Side-chain replacements in a minibinder against phycocyanin beta subunit

The target was the phycocyanin beta subunit from Nostocales.

Target sequence: MIPTLVESAFKTGYLSVESEGLLNQVLATKCYRSEDLAILSALCDAVSAGQIKREASSQTPTKFIRQCKVK

Starting binder: SNSPKEQALEAEIDRLIEEAEKFIDELIKMFEAAGGEAAEDLKTARSYALLMKILKRFVAREKRIGGLDPEQVVEFLKKVLGKLEELRN

Structure prediction before any mutation:
């Protein structure tokens, strides 16, 4: 699930509200593999660099960004 | 229109979501009846309920834009059901 969502975001340059919501809730329920964390880190870097635009950026800051920077 | 395999997988998504939602509802009722000793389990079950709501919105959007990967969703839902079984025990 996570690799597919992240791949789509890199391919389109765009992270939908629905994809971001699912990523956040997958993290909250821990329905992921340990290798998925590196893939999420790459997504967070691309969003921070402006390579991927968030649909939700005009609405609210997301917990997703904060969670990805927790290390 | 989708291939017969893709149509069968999309029907399986609907079935697995329904199964997961029923299972989550049963767990919530069980943990509510158990009271304060099950408080963390109740919180976890409610997190899965929210996951199903968000997954349904995601699936609906992906179907609308032609981007759904139904095999990935089915595999994810089977993992969720396994996690719910662990939570029951």
């Amino acid at each position: 699930m996570i690799p597919t969502l992240v791949e789509s975001a890199f391919k389109t340059g765009y992270l939908s509200v629905e994809s971001e919501g699912l990523l956040n809730q997958v993290l909250a329920t821990k329905c992921y593999r340990s290798e998925d964390l590196a893939i999420l880190s790459a997504l967070c870097d691309a969003v921070s660099a402006g390579q991927i635009k968030r649909e939700a950026s005009s609405q609210t800051p997301t917990k997703f960004i904060r969670q990805c920077k927790v290390k | 229109s989708n291939s017969p395999k893709e149509q069968a997988l999309e029907a399986e998504i609907d079935r697995l979501i329904e199964e997961a939602e029923k299972f989550i509802d049963e767990l919530i009722k069980m943990f509510e009846a158990a009271g304060g000793e099950a408080a963390e389990d109740l919180k976890t079950a409610r997190s899965y309920a929210l996951l199903m709501k968000i997954l349904k919105r995601f699936v609906a959007r992906e179907k609308r834009i032609g981007g759904l990967d139904p095999e990935q969703v089915v595999e994810f839902l089977k993992k969720v059901l396994g996690k719910l079984e662990e939570l029951r025990n």

All structures and effects on binding described here were predicted by computation, and none was tested experimentally.

1. The first variant made the replacement S47Y in the starting binder, the initial parent. Ser47, in helix 2, had formed a backbone hydrogen bond with target Gln25. The change was predicted to be strongly deleterious and was dropped. No reliable bound arrangement emerged, so the contacts could not explain the result.

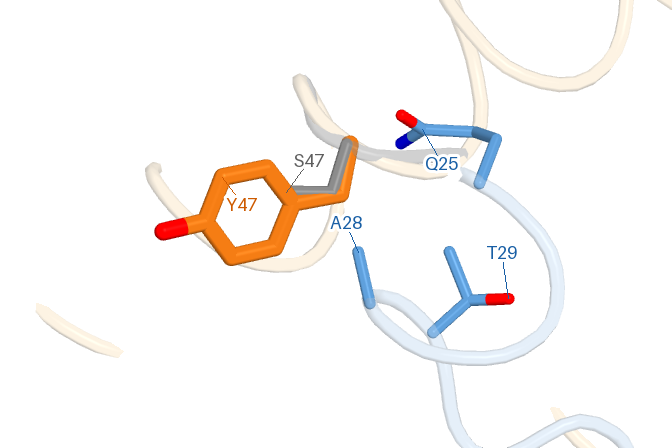
S47Y overlaid on the parent's pose, with the old side chain gray, the new one orange, and target Gln25, Ala28 and Thr29 blue. Here and below, any dashes link polar atoms that lie close in one sampled model; the text counts only contacts that most of the models share.

2. I54Y/G67N altered Ile54, which lay in helix 2 against target Gly21, Leu22 and Gln25, and Gly67, a loop residue with no stable target contact. The pair was computed to be favorable and became the parent. Tyr54 covered target Gly21 and Leu22, while Asn67 hydrogen-bonded to target Lys11. Either the broader ring or the new polar contact could have been responsible.

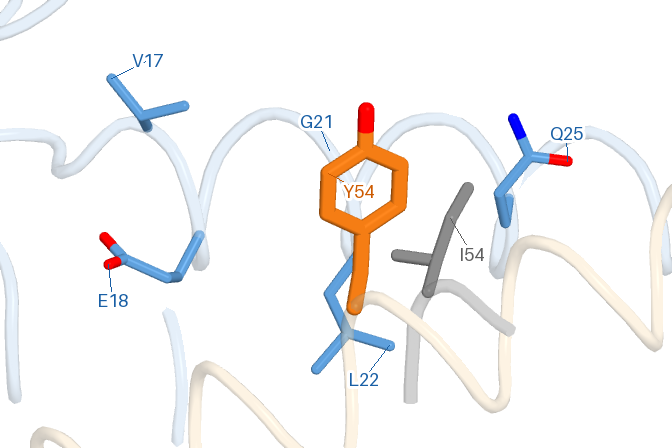
I54Y beside target Gly21, Leu22 and Gln25.

3. In S47Y/Y54N, Ser47 had only grazed target Gln25, Ala28 and Thr29, while Tyr54 had rested on Gly21 and Leu22. The prediction was unfavorable, and the parent stayed. Tyr47 settled against the residues that serine had grazed, and Asn54 met target Glu18 and Leu22 and hydrogen-bonded to Gln25. Binder Tyr48, Leu50 and Leu51 all lost contacts, suggesting that the new interactions came at the expense of neighboring packing.

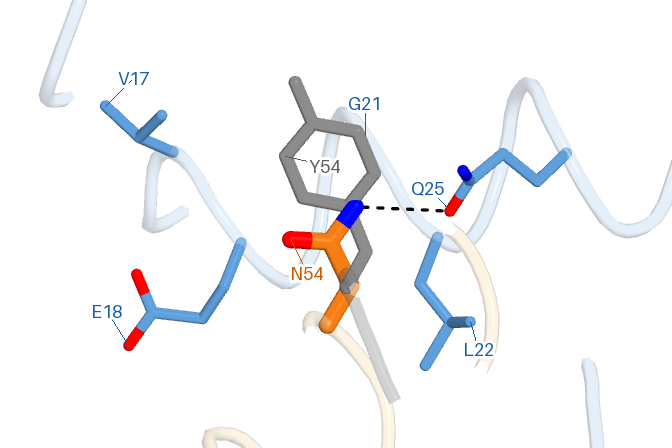
Y54N with target Glu18, Gly21, Leu22 and Gln25.

4. F58H/F76Y made two rings more polar. Phe58 in helix 2 had touched target Thr4, Leu5 and Leu22, and Phe76 in helix 3 had touched Met1, Val26 and Cys31. Computed to be highly unfavorable, the variant was set aside. His58 retained target Leu5 and Leu22, and Tyr76 retained Met1 and Cys31. Polar groups are costly to bury without partners, which may explain a poor match to this largely hydrophobic surface.

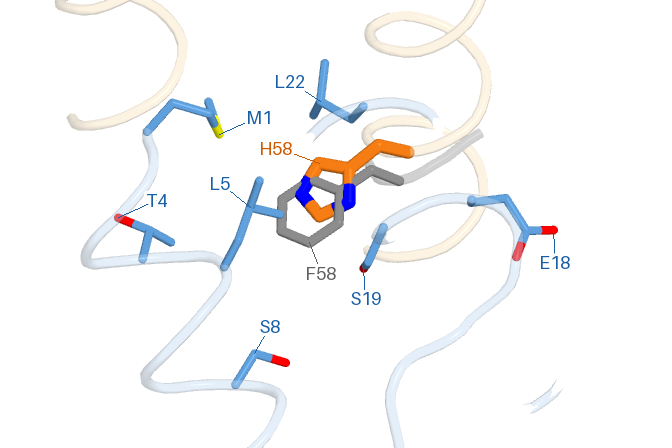
F58H, from the paired variant, near target Thr4, Leu5 and Leu22.

5. F58H was then made alone, again replacing the ring that met target Thr4, Leu5 and Leu22. It was predicted to be deleterious and was not kept. His58 touched target Met1 and Leu22 but no longer Leu5, and the smaller, more polar ring probably suited this patch less well. The penalty was milder than that of the pair, implying that F76Y had added a cost there.

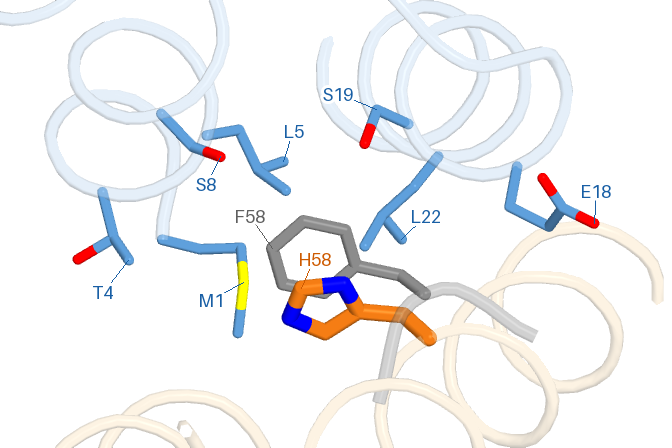
F58H alone, near target Met1, Thr4, Leu5 and Leu22.

6. M30E put a charge in helix 1, where Met30 had made no lasting contact with the target. The replacement was predicted to be neutral, and the parent was retained. Glu30 made no lasting contact either, as expected for a position outside the interface.

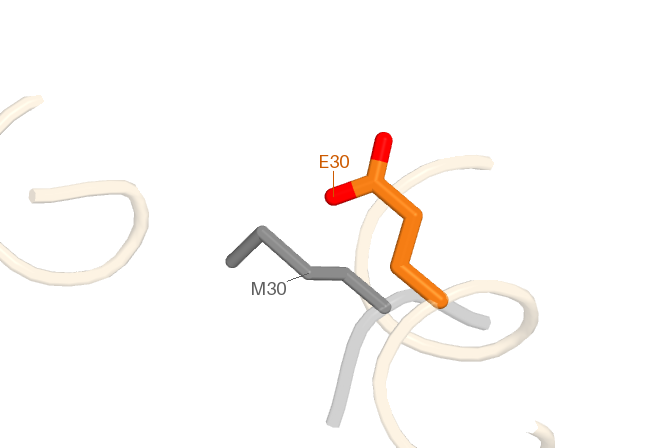
M30E, with no target residue near enough to be drawn.

7. Y54W enlarged the aromatic side chain that sat over target Gly21 and Leu22. This replacement was predicted to be beneficial and was carried forward. Trp54 kept those contacts and extended to target Val17 and Glu18. Glycine has no side chain and leaves a shallow hollow on a helix, which the broad indole ring plausibly covered more fully than tyrosine had.

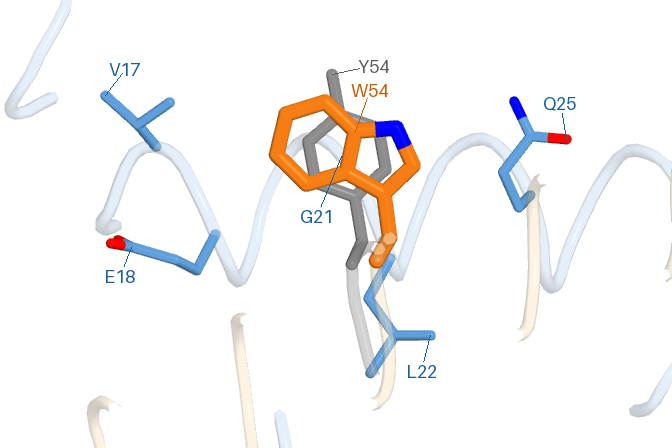
Y54W against target Val17, Glu18, Gly21 and Leu22.

8. Y48I/L51F changed neighboring turns of helix 2, where Tyr48 had leaned on target Thr29 and Cys31, and Leu51 on Gln25 and Val26. The computed effect was strongly unfavorable, so the parent stood. Ile48 had no steady partner, and Phe51 met target Leu22 and Val26, while binder Phe76 lost target Val26 and Cys31. The shorter reach at position 48, crowding by the new ring, or both may have disrupted this end of the interface.

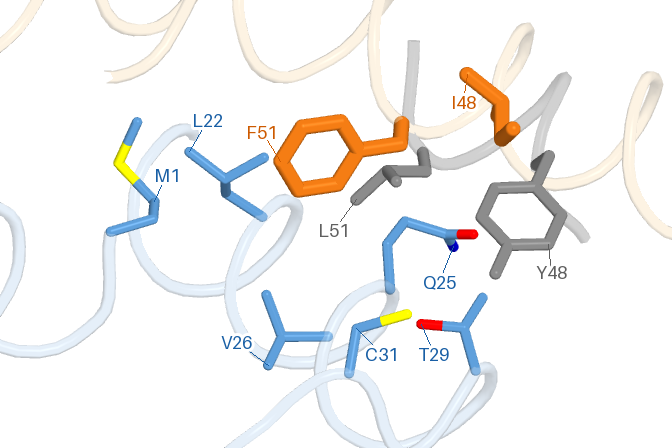
Y48I/L51F with target Leu22, Gln25, Val26, Thr29 and Cys31.

9. L55W replaced a helix 2 leucine that had contacted target Leu22. The variant was computed to be unfavorable and was discarded. Trp55 still touched Leu22, but binder Trp54 no longer did, and binder Asn67 lost a hydrogen bond to target Ser8. The extra bulk seemed to displace its neighbors without gaining a partner of its own.

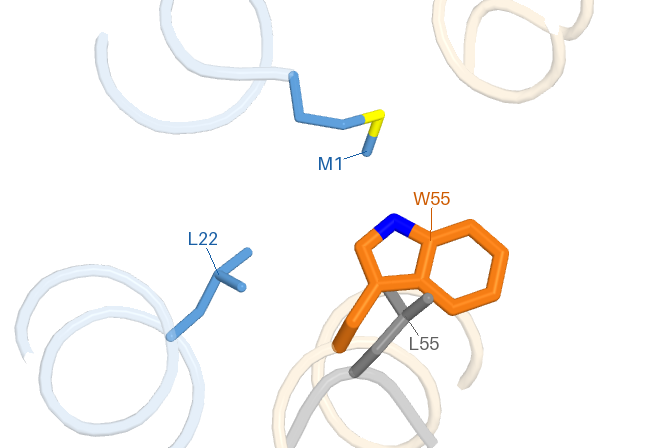
L55W near target Met1 and Leu22.

10. R57P placed proline in helix 2, where Arg57 had lain against target Glu18. A deleterious effect was predicted, and arginine stayed. Pro57 maintained the contact, although binder Arg61 lost its close packing with Glu18. Proline lacks the backbone amide hydrogen that a helix normally uses, so local strain was a likely cause.

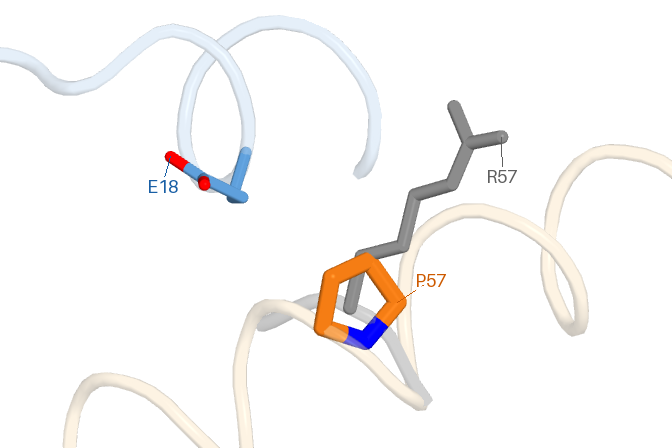
R57P next to target Glu18.

11. E62K/I65V acted toward the end of helix 2. Glu62 had hydrogen-bonded to target Ser8, and Ile65 had just brushed target Thr12. Together the replacements were predicted to be deleterious, and neither was kept. Neither new side chain engaged the target steadily, and binder Asn67 also lost its bond to Ser8. Lysine's side chain cannot accept a hydrogen bond as glutamate's can, which may have mattered, though the valine's share was not separated.

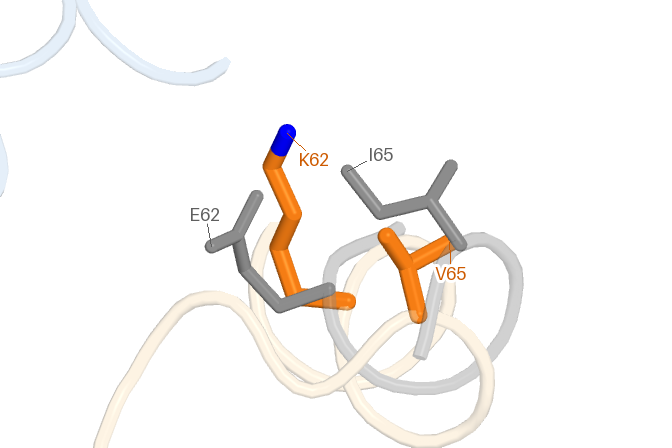
E62K/I65V, with the parent overlaid on the new pose and no target residue near enough to be drawn.

12. R57Q/R61K exchanged two helix 2 arginines. Arg57 had touched target Glu18, while Arg61 had touched Ser16 and Glu18 and formed salt bridges with Glu18 and Glu55. The pair was computed to be neutral, leaving the parent in place. Both new residues contacted Glu18, and Lys61 preserved that salt bridge but lost target Ser16 and Glu55. A positive charge near Glu18 thus appeared more important than arginine's longer reach.

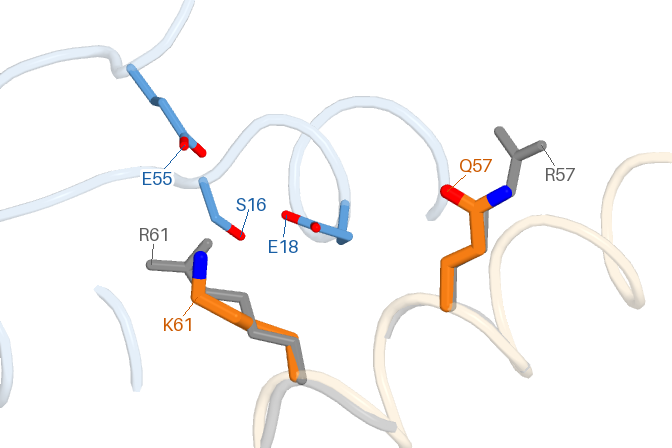
R57Q/R61K with target Ser16, Glu18 and Glu55.

13. L51Q introduced an amide where Leu51 had rested against target Gln25 and Val26. Its predicted effect was neutral, and leucine was retained. Gln51 held both contacts and added a hydrogen bond to target Thr29. That bond may only have repaid the cost of removing water from a polar group.

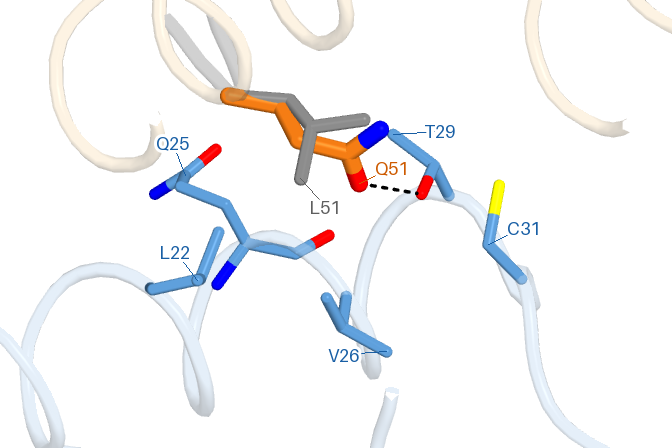
L51Q beside target Gln25, Val26 and Thr29.

14. W54A/F58Y removed the indole that spanned target Val17, Glu18, Gly21 and Leu22, and added a hydroxyl to the ring touching Leu5 and Leu22. The combination was predicted to be neutral and was not adopted. Ala54 met target Leu22 and Gln25, while Tyr58 reached Met1, Leu5, Glu18 and Leu22. The tyrosine's wider contacts might have offset the loss of tryptophan, but neither replacement was examined alone.

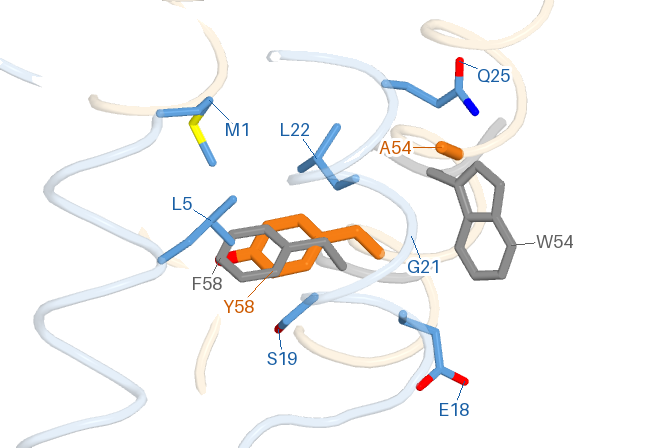
W54A/F58Y among target Met1, Leu5, Glu18, Gly21, Leu22 and Gln25.

15. Y48V/W54H shrank Tyr48, which had contacted target Thr29 and Cys31, and Trp54, which had covered the target helix around Gly21. This variant was computed to be unfavorable, and the parent remained. Val48 made no stable contact, and His54 touched target Gly21, Leu22 and Gln25 but not Val17 or Glu18. Reduced coverage at either site could account for the result.

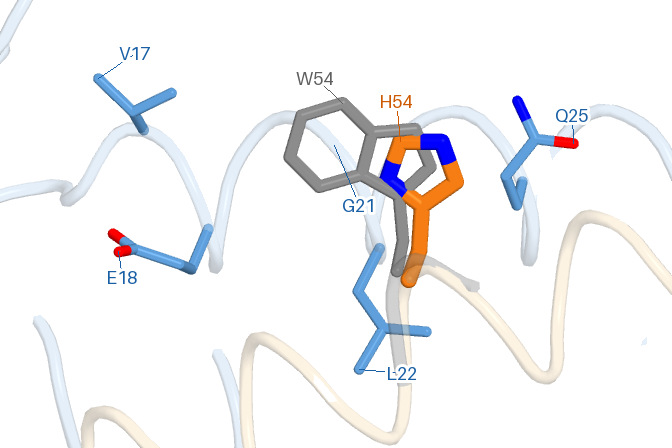
W54H with target Val17, Glu18, Gly21, Leu22 and Gln25.

16. L55Y/R61T replaced the leucine on target Leu22 and the arginine paired with target Glu18 and Glu55. It was predicted to be severely deleterious and went no further. Tyr55 touched target Met1 and Leu22, but Thr61 had no steady partner, and binder Glu62 lost its bond to target Ser8. The missing salt bridges probably contributed, perhaps along with bulk at position 55.

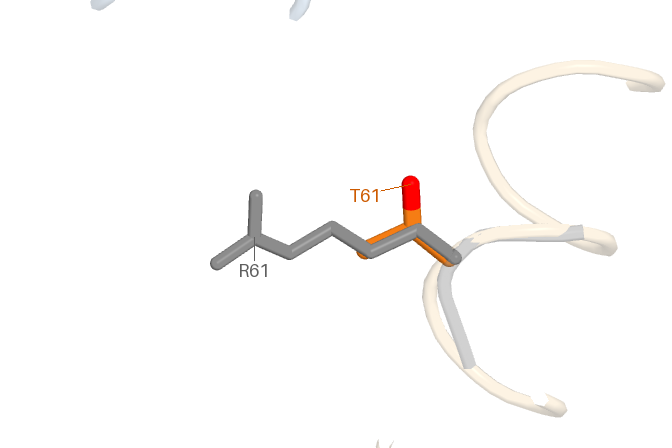
R61T, with the parent superimposed on the new pose and no target residue within drawing range.

17. R57N/D69A changed Arg57, which had lain against target Glu18, and Asp69, a loop residue without a stable target contact. The variant was computed to be favorable and became the parent. Asn57 stayed on Glu18, and Ala69 lightly brushed target Thr4. Elsewhere, binder Arg64 gained a salt bridge to target Glu18, binder Gln72 hydrogen-bonded to target Thr4, and binder Trp54 reached target Gln25. The benefit may therefore have been indirect, and it could not be assigned to either replacement.

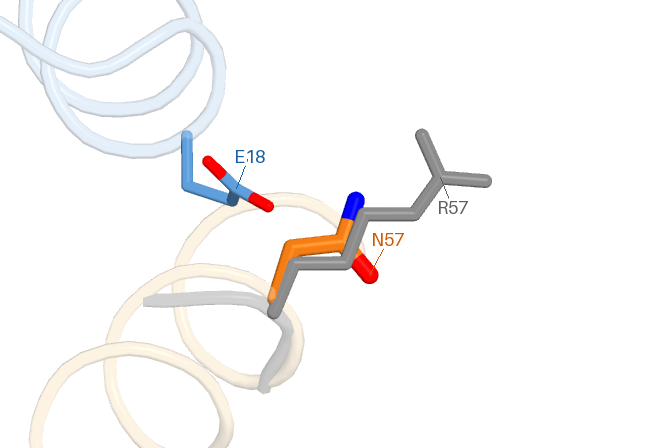
R57N next to target Glu18.

This last variant was the best overall. It carried I54W/R57N/G67N/D69A relative to the starting binder and was computed to be far more favorable.

Final binder: SNSPKEQALEAEIDRLIEEAEKFIDELIKMFEAAGGEAAEDLKTARSYALLMKWLKNFVAREKRIGNLAPEQVVEFLKKVLGKLEELRN

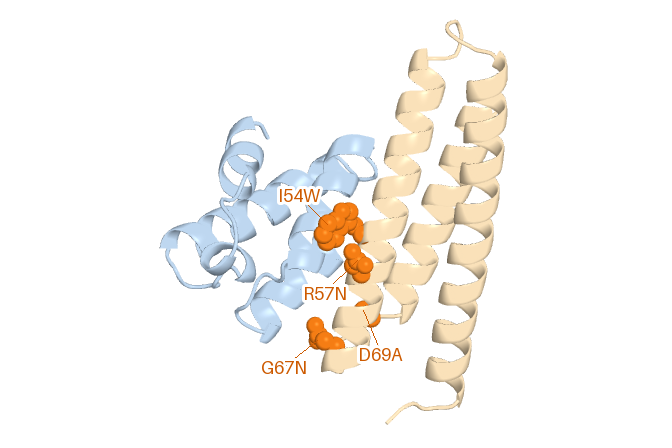
The final complex, with the target pale blue, the binder pale orange, and side chains that differ from the start as orange spheres.

The predictions favored a hydrophobic center on binder helix 2, facing target Leu22. Tryptophan at position 54 improved on tyrosine over target Gly21, although alanine was tolerated when paired with Tyr58. Position 58 preferred phenylalanine to histidine near target Leu5, position 55 preferred leucine to a bulky ring, and position 51 accepted leucine or glutamine. Binder Tyr48 and Phe76 covered the region around target Cys31, and every variant that altered either fared worse, always alongside a second replacement.

Around that center, the models favored polar partners: arginine or lysine at binder position 61 for target Glu18, supported in the final design by binder Arg64, and hydrogen bonds from binder Glu62 and Asn67 to target Ser8 and from binder Gln72 to target Thr4. Position 57 accommodated several polar side chains. The predictions argued against tyrosine at 47, tryptophan at 55, proline at 57 and histidine at 58. With less certainty, since these came in pairs, they also disfavored short branched residues at 48, phenylalanine at 51, loss of the charge at 61, charge reversal at 62 and tyrosine at 76.